Interviewer: What is the target?

Designer: Virulence-associated protein D from Neisseriaceae, possibly just one domain of it.

Interviewer: The target sequence is: MYGITFELDKSDLQMFYSQGASEAYAEIAQILQPFGFTGVGNTYLCKQGNLANMMAAVEALKKQSWFSSSVRNMETFRVAEWVDLTDFVRA

The starting binder, a nanobody numbered sequentially along its chain, is: EVQLVESGGGLVQAGESLRLSCAASGSTGGIQVMGWYRQPPGKQREGVAAISSLGVLGYAESVKGRFAISKANAKNTVYLQMNSLRPEDTAVYYCKVRQGLSDYWGQGTQVTVSS

Structure prediction before any mutation:
Amino acid sequence: MYGITFELDKSDLQMFYSQGASEAYAEIAQILQPFGFTGVGNTYLCKQGNLANMMAAVEALKKQSWFSSSVRNMETFRVAEWVDLTDFVRA
Amino acid sequence: EVQLVESGGGLVQAGESLRLSCAASGSTGGIQVMGWYRQPPGKQREGVAAISSLGVLGYAESVKGRFAISKANAKNTVYLQMNSLRPEDTAVYYCKVRQGLSDYWGQGTQVTVSS
Repeated sequence: MYGITFELDKSDLQMFYSQGASEAYAEIAQILQPFGFTGVGNTYLCKQGNLANMMAAVEALKKQSWFSSSVRNMETFRVAEWVDLTDFVRA
Repeated sequence: EVQLVESGGGLVQAGESLRLSCAASGSTGGIQVMGWYRQPPGKQREGVAAISSLGVLGYAESVKGRFAISKANAKNTVYLQMNSLRPEDTAVYYCKVRQGLSDYWGQGTQVTVSS
């Protein structure tokens, strides 16, 4: 399981992206969705992805000039264990 | 470390033009964005215009069609051509450079537009 995280410069995003920040993050989610990445804000996970799939997702974001121009940092990570605690916390 | 030198500010009448310049020196490799911000009297600093290392141009909505940012490719120098100036454009204009995770700021240059 691979994850990606990134940080966008808010002031730069306002100048490089034609719509508001909410629309930019919605577009990121749409770009990443075909690669199996789901997430919130600046962090996305792919439960069934490999390294090649993760790099393809990153390349798709890189191709968006407004993303490349606004990103401050971007990292990848591997998740060793994934546990659903929903039922535990509801009890 | 990056040092920034701004120039071109001054006092002008509404409708006139000014051209700001910002020269970056020092360790200038890997600069990703160069741009202009302004702080109007009694207000927060706001973005004006930026140019990325890929040549992508960005503008605040309030200045589109009036201001133009450009970069001298042989230098790390960015220019802001400000046309059709209005009293609300009065501010201290700052150059900003983003390099990796670091931001560098100029000392600012005053632009005053009288009605």

Where is the site?

Designer: It spans the target's helical residues Ser11, Asp12, Met15, Phe16, Ser65 and Ser68 to Ser70, strand residues Arg72 and Asn73, and loop residues Asp9 and Val71. All structures here are computed, and every verdict on binding is a prediction from a modeled interface, not a measurement.

Interviewer: Each variant is compared with the best design so far, the template. In the binder's CDR2, Ser53 has no steady target contact, while Tyr59 makes a backbone hydrogen bond with target Met15. How is binding affected by Ser53→Asn/Tyr59→Leu?

Designer: Positively, in the prediction, so this becomes the template. Asn53 makes no lasting contact and Leu59 only grazes Met15. Binder Leu54 now rests on target Ser68, while framework Tyr37 leaves Met15. These contacts don't clearly explain the gain.

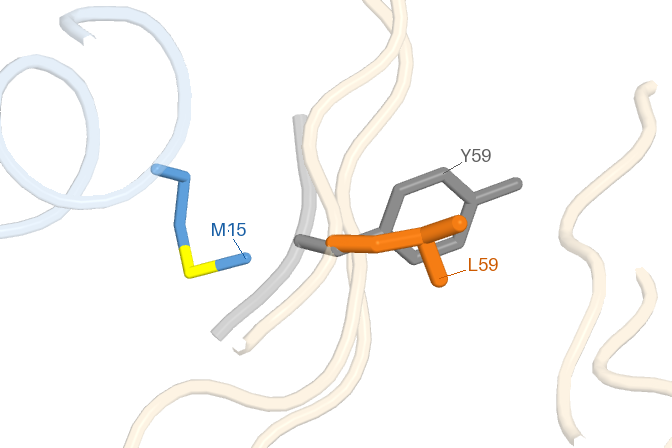
Tyr59→Leu beside target Met15, with the old side chain gray, the new one orange and target residues blue. Dashes in these pictures mark polar contacts in a single prediction; the text goes by what most predictions agree on, which may be fewer bonds.

Interviewer: Ser52 in CDR2 lies against target Phe16 and hydrogen-bonds to Ser69. Arg98 in CDR3 forms salt bridges with target Asp9 and Asp12 and bonds to the backbone of Ser69 and Val71. Does Ser52→Lys/Arg98→Val raise binding?

Designer: It doesn't; predicted binding falls sharply, and no reliable pose emerges. Valine cannot replace arginine's charge or hydrogen bonds, and lysine may crowd Phe16. Either could be responsible.

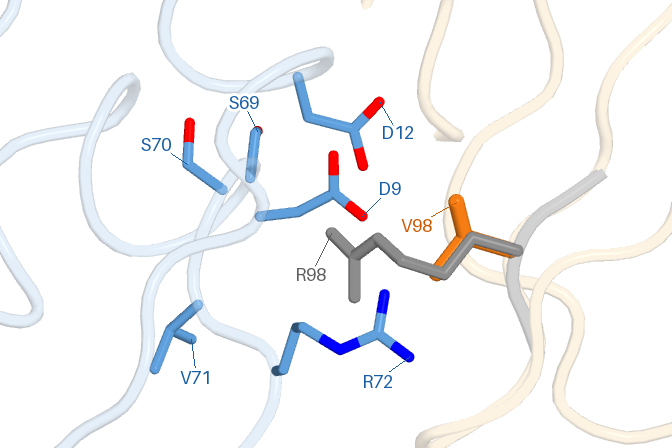
Arg98→Val laid onto the template's pose, near target Asp9, Asp12, Ser69, Val71 and Arg72.

Interviewer: Asp103 in CDR3 pairs with target Arg72 but sits near the like-charged Asp9. Assume Ser52→Gly/Asp103→Leu, which also changes that serine by Phe16 and Ser69. Is binding predicted to drop?

Designer: Yes, steeply, with the binder's placement uncertain. A hydroxyl and a salt bridge disappear together, so I can't separate their effects.

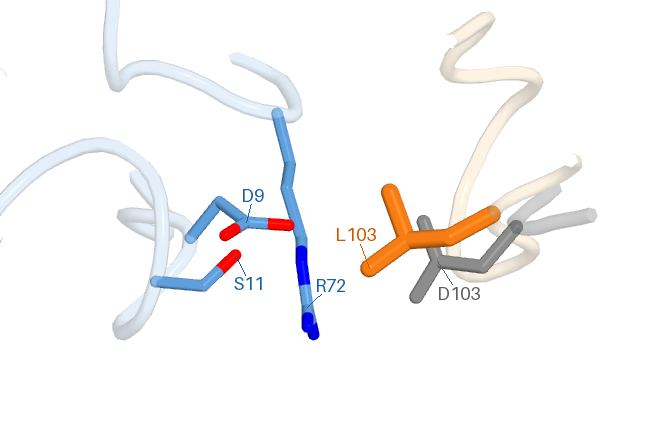
Asp103→Leu with target Asp9, Ser11 and Arg72.

Interviewer: At the same two positions, does Ser52→Ala/Asp103→Glu bind less or more avidly than the template?

Designer: Much less avidly, by prediction, again without a convincing pose. Glutamate keeps the charge, which hints that the serine hydroxyl matters, though the longer acid could also fit poorly.

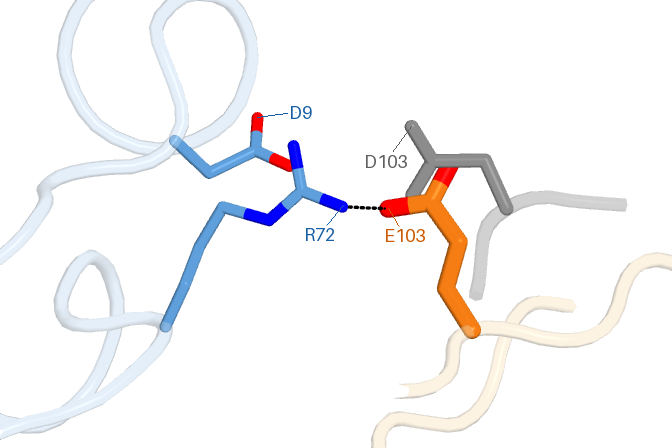
Asp103→Glu with target Asp9 and Arg72.

Interviewer: In CDR2, Val56 packs against target Phe16, and Gly58 brushes Met15 and Phe16. Does Val56→Ala/Gly58→Phe push affinity up or down?

Designer: Far down, in the model. Ala56 still meets Phe16, Phe58 reaches Met15, and binder Gln32 bonds to the target's Val71 backbone. But binder Ala50 loses Phe16, Tyr37 loses its packing on Ser11, and Lys96 its salt bridge with Asp9. The added ring may shift the binder out of register.

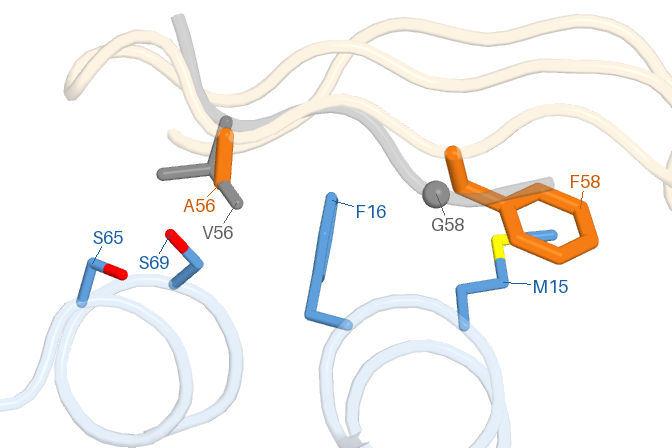
Val56→Ala/Gly58→Phe with target Met15, Phe16, Ser65 and Ser69.

Interviewer: Gly55 in CDR2 has no stable contact, and Asp103 still lies between target Asp9 and Arg72. What does Gly55→Asp/Asp103→Thr do to binding?

Designer: It is predicted to weaken it greatly, leaving no dependable pose. Threonine gives up the salt bridge and aspartate may restrict the loop, but there are no contacts to test either idea against.

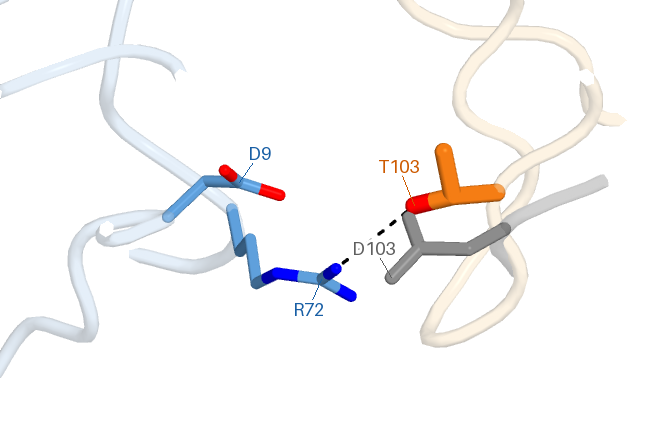
Asp103→Thr, from the variant with Asp55, beside target Asp9 and Arg72.

Interviewer: Ile51 in CDR2 only skims target Phe16. Say whether Ile51→Ser/Asp103→Thr, again changing Arg72's partner, raises binding.

Designer: It doesn't; computed binding is far lower and the pose unresolved. Position 51 usually faces a nanobody's core, so serine might loosen CDR2, though its effect isn't isolated.

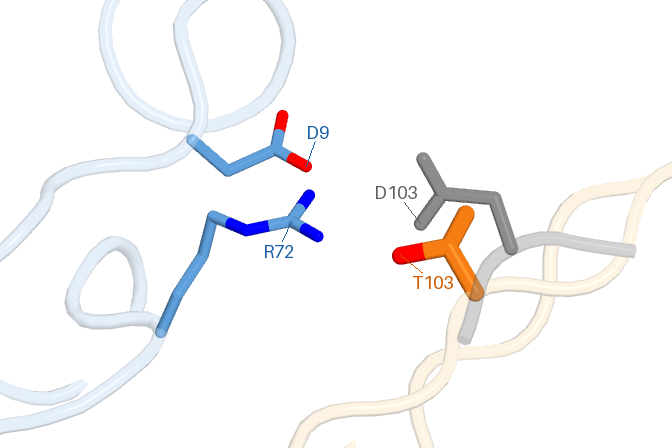
Asp103→Thr, from the variant with Ser51, beside target Asp9 and Arg72.

Interviewer: In CDR2, Ala50 sits against target Met15 and Phe16, and Leu57 lightly touches Phe16. With Ala50→Trp/Leu57→Val, is binding predicted to drop?

Designer: Yes, heavily, and the model finds no trustworthy placement. Tryptophan probably overfills the space that alanine's methyl occupies, although Val57 may contribute.

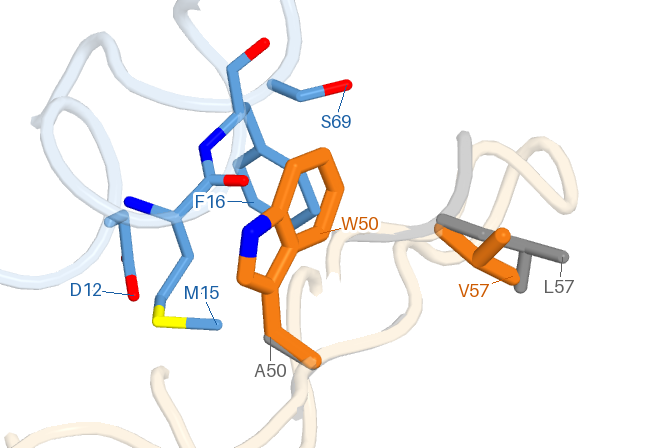
Ala50→Trp/Leu57→Val laid onto the template's pose, near target Asp12, Met15, Phe16 and Ser69.

Interviewer: Arg98 holds target Asp9 and Asp12, while Leu101, also in CDR3, packs on target Arg72 and bonds to it through the backbone. Does Arg98→His/Leu101→Tyr bind less or more avidly?

Designer: The prediction is far less avidly. Tyr101 keeps the backbone bond and adds hydrogen bonds to target Asn73 and Glu75. His98 hydrogen-bonds to Asp12 but loses both salt bridges and the bonds to Ser69 and Val71. Short and mostly neutral, histidine seems a poor substitute beside two acids.

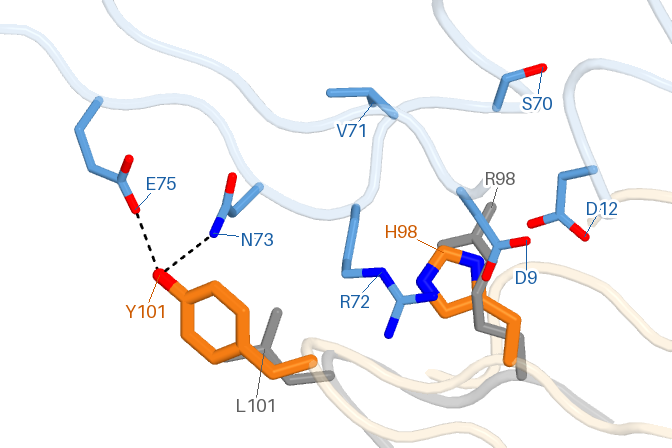
Arg98→His/Leu101→Tyr with target Asp9, Asp12, Val71, Arg72, Asn73 and Glu75.

Interviewer: Back to Ala50, on target Met15 and Phe16, and Ile51, at the edge of Phe16. Does Ala50→Asn/Ile51→Val move affinity up or down?

Designer: Well down, as computed. Asn50 keeps both contacts and adds a hydrogen bond to target Asp12, while Val51 still skims Phe16. Burying a larger, polar group against hydrophobic residues may cost more than that bond repays.

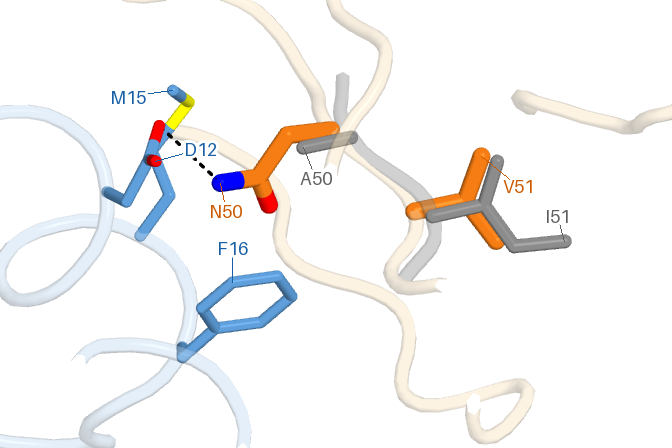
Ala50→Asn/Ile51→Val with target Asp12, Met15 and Phe16.

Interviewer: Leu101 lies along target Arg72, and Ser102 just reaches it. How does Leu101→Ile/Ser102→Asp affect binding?

Designer: It doesn't really, in the prediction, so the template stays. Ile101 preserves the packing and the backbone bond, which needs no particular side chain. Asp102 forms no salt bridge with Arg72.

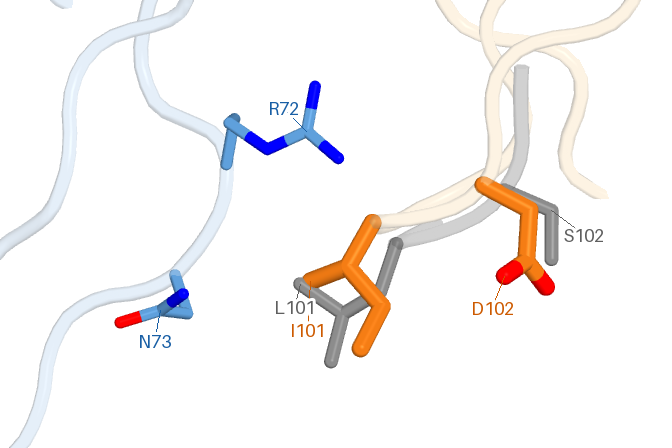
Leu101→Ile/Ser102→Asp with target Arg72 and Asn73.

Interviewer: Val33 in CDR1 contacts target Asp12 and Phe16, and Leu59 grazes Met15. Does Val33→Leu/Leu59→Ser raise binding?

Designer: No, predicted binding is about flat, and neither mutation is kept. Leu33 holds only Phe16, and Ser59 makes a backbone bond with Met15. Binder Tyr37 gains target Asp12 and Met15, and Val56 gains Ser65, but Ser52 loses its Phe16 packing and Ser69 bond, and Leu54 leaves Ser68. The changes may cancel.

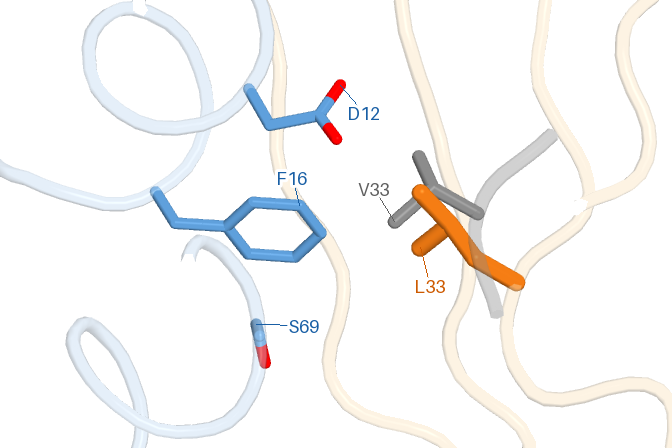
Val33→Leu with target Asp12, Phe16 and Ser69.

Interviewer: Suppose Leu59→Tyr/Asp103→Tyr, changing the residue by target Met15 and the acid between Asp9 and Arg72. Is binding predicted to drop?

Designer: No, it's predicted to rise, making this the template. The restored Tyr59 only brushes Met15, while Tyr103 packs against Asp9 and hydrogen-bonds to it. Removing repulsion from Asp9 may help, yet the Arg72 salt bridge goes, as do Lys96's bridges to both target acids and Arg98's to Asp9. The explanation is incomplete.

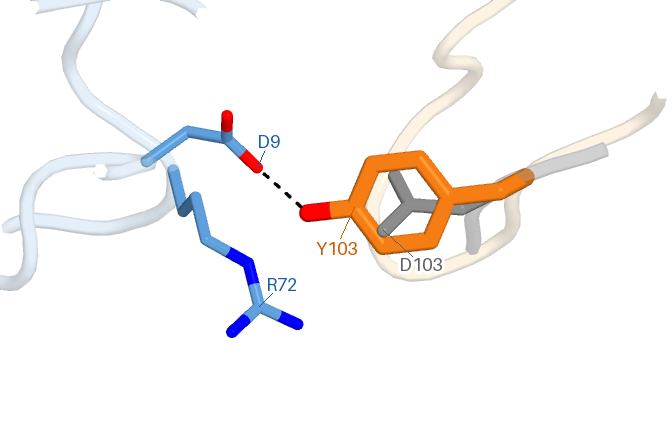
Asp103→Tyr with target Asp9 and Arg72.

Interviewer: Tyr103 now holds target Asp9, and Gly55 still has no steady partner. Does Gly55→Asp/Tyr103→Thr bind less or more avidly?

Designer: More avidly, by prediction, and both mutations carry forward. Asp55 has no steady partner either, and Thr103 hardly meets Asp9. Binder Lys96 regains its Asp9 salt bridge, and it and Tyr37 hydrogen-bond to target Ser11, perhaps because threonine leaves room. The earlier Asp55/Thr103 variant, which fares so poorly, differs only in having Leu59 for Tyr59, so context matters in a way the contacts don't reveal.

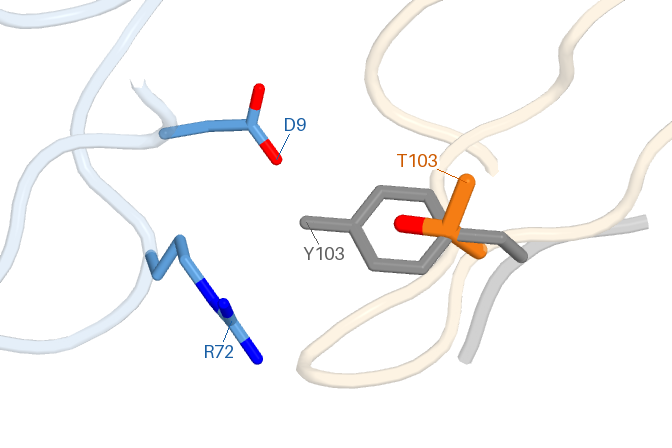
Tyr103→Thr with target Asp9 and Arg72.

Interviewer: Ala50 still rests on target Met15 and Phe16, and Leu54 in CDR2 on Ser68. Does Ala50→Ile/Leu54→Pro push affinity up or down?

Designer: Sharply down in the prediction, with no settled pose. Even a hydrophobic replacement may be too big at 50, and proline could distort the loop.

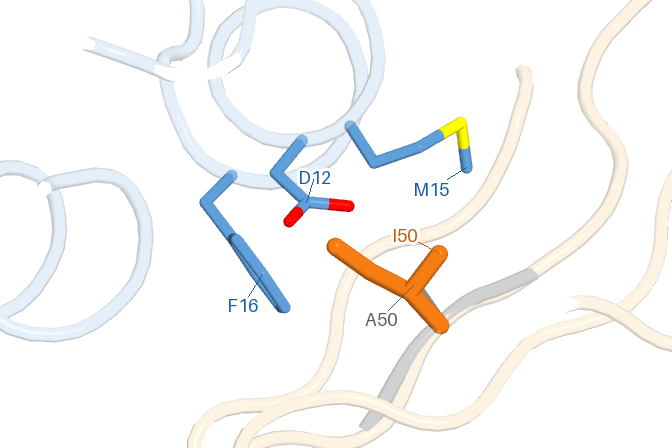
Ala50→Ile laid onto the template's pose, near target Asp12, Met15 and Phe16.

Interviewer: Ile51 skims target Phe16, and Leu101 packs on Arg72 and Asn73. How is binding affected by Ile51→Val/Leu101→Arg?

Designer: Hardly at all, as modeled, so the template stands. Val51 behaves like isoleucine. Arg101 keeps the backbone bond to Arg72 and trades packing there for a hydrogen bond to Asn73. Valine's apparent harmlessness points toward Asn50 as the problem in their earlier pairing.

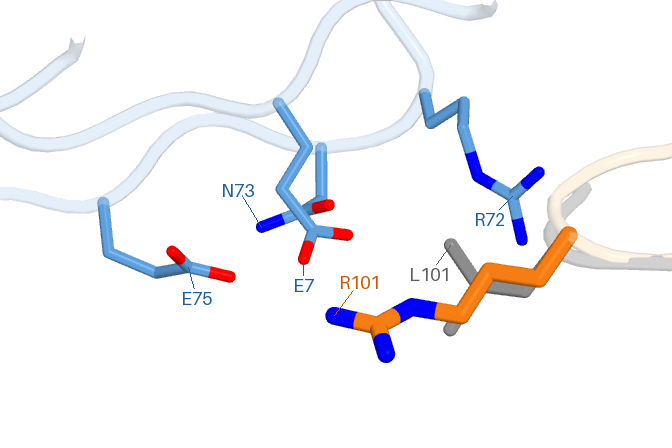
Leu101→Arg with target Glu7, Arg72, Asn73 and Glu75.

Interviewer: Which design comes out best?

Designer: The one carrying Ser53→Asn/Gly55→Asp/Asp103→Thr, with Tyr59 restored. It is predicted to bind far better than the start, with moderate confidence in the interface.

Its sequence is: EVQLVESGGGLVQAGESLRLSCAASGSTGGIQVMGWYRQPPGKQREGVAAISNLDVLGYAESVKGRFAISKANAKNTVYLQMNSLRPEDTAVYYCKVRQGLSTYWGQGTQVTVSS

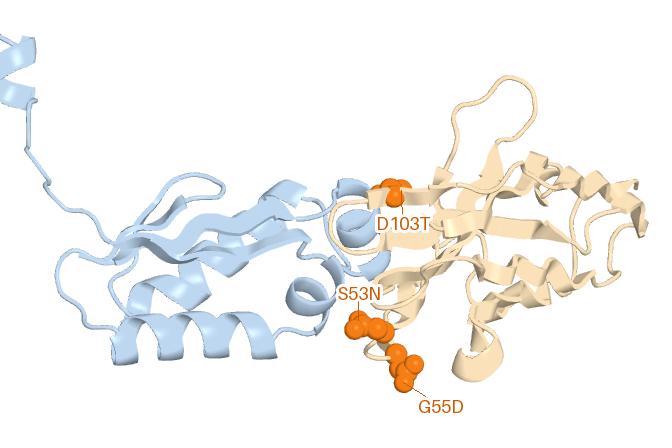
The final complex, target pale blue and binder pale orange, with side chains that differ from the start as orange spheres.

Interviewer: So what does this target want from a binder?

Designer: The predictions favor long, positive side chains, binder Lys96 and Arg98, against target Asp9 and Asp12, with Arg98 also reaching the backbone of Ser69 and Val71. Around target Met15 and Phe16 they favor compact residues: Val33, Ala50, Ser52, Val56 and Gly58. Binder Tyr37 bonds to target Ser11, and Leu54 covers Ser68. Position 101 supplies a backbone bond to Arg72 and accepts leucine, isoleucine or arginine. Position 103 can be neutral, with threonine doing well alongside Tyr59.

They disfavor enlarging Ala50 or Gly58 and replacing Ser52 or Arg98, even when new contacts appear. Those mutations all come in pairs, so each individual role remains an inference.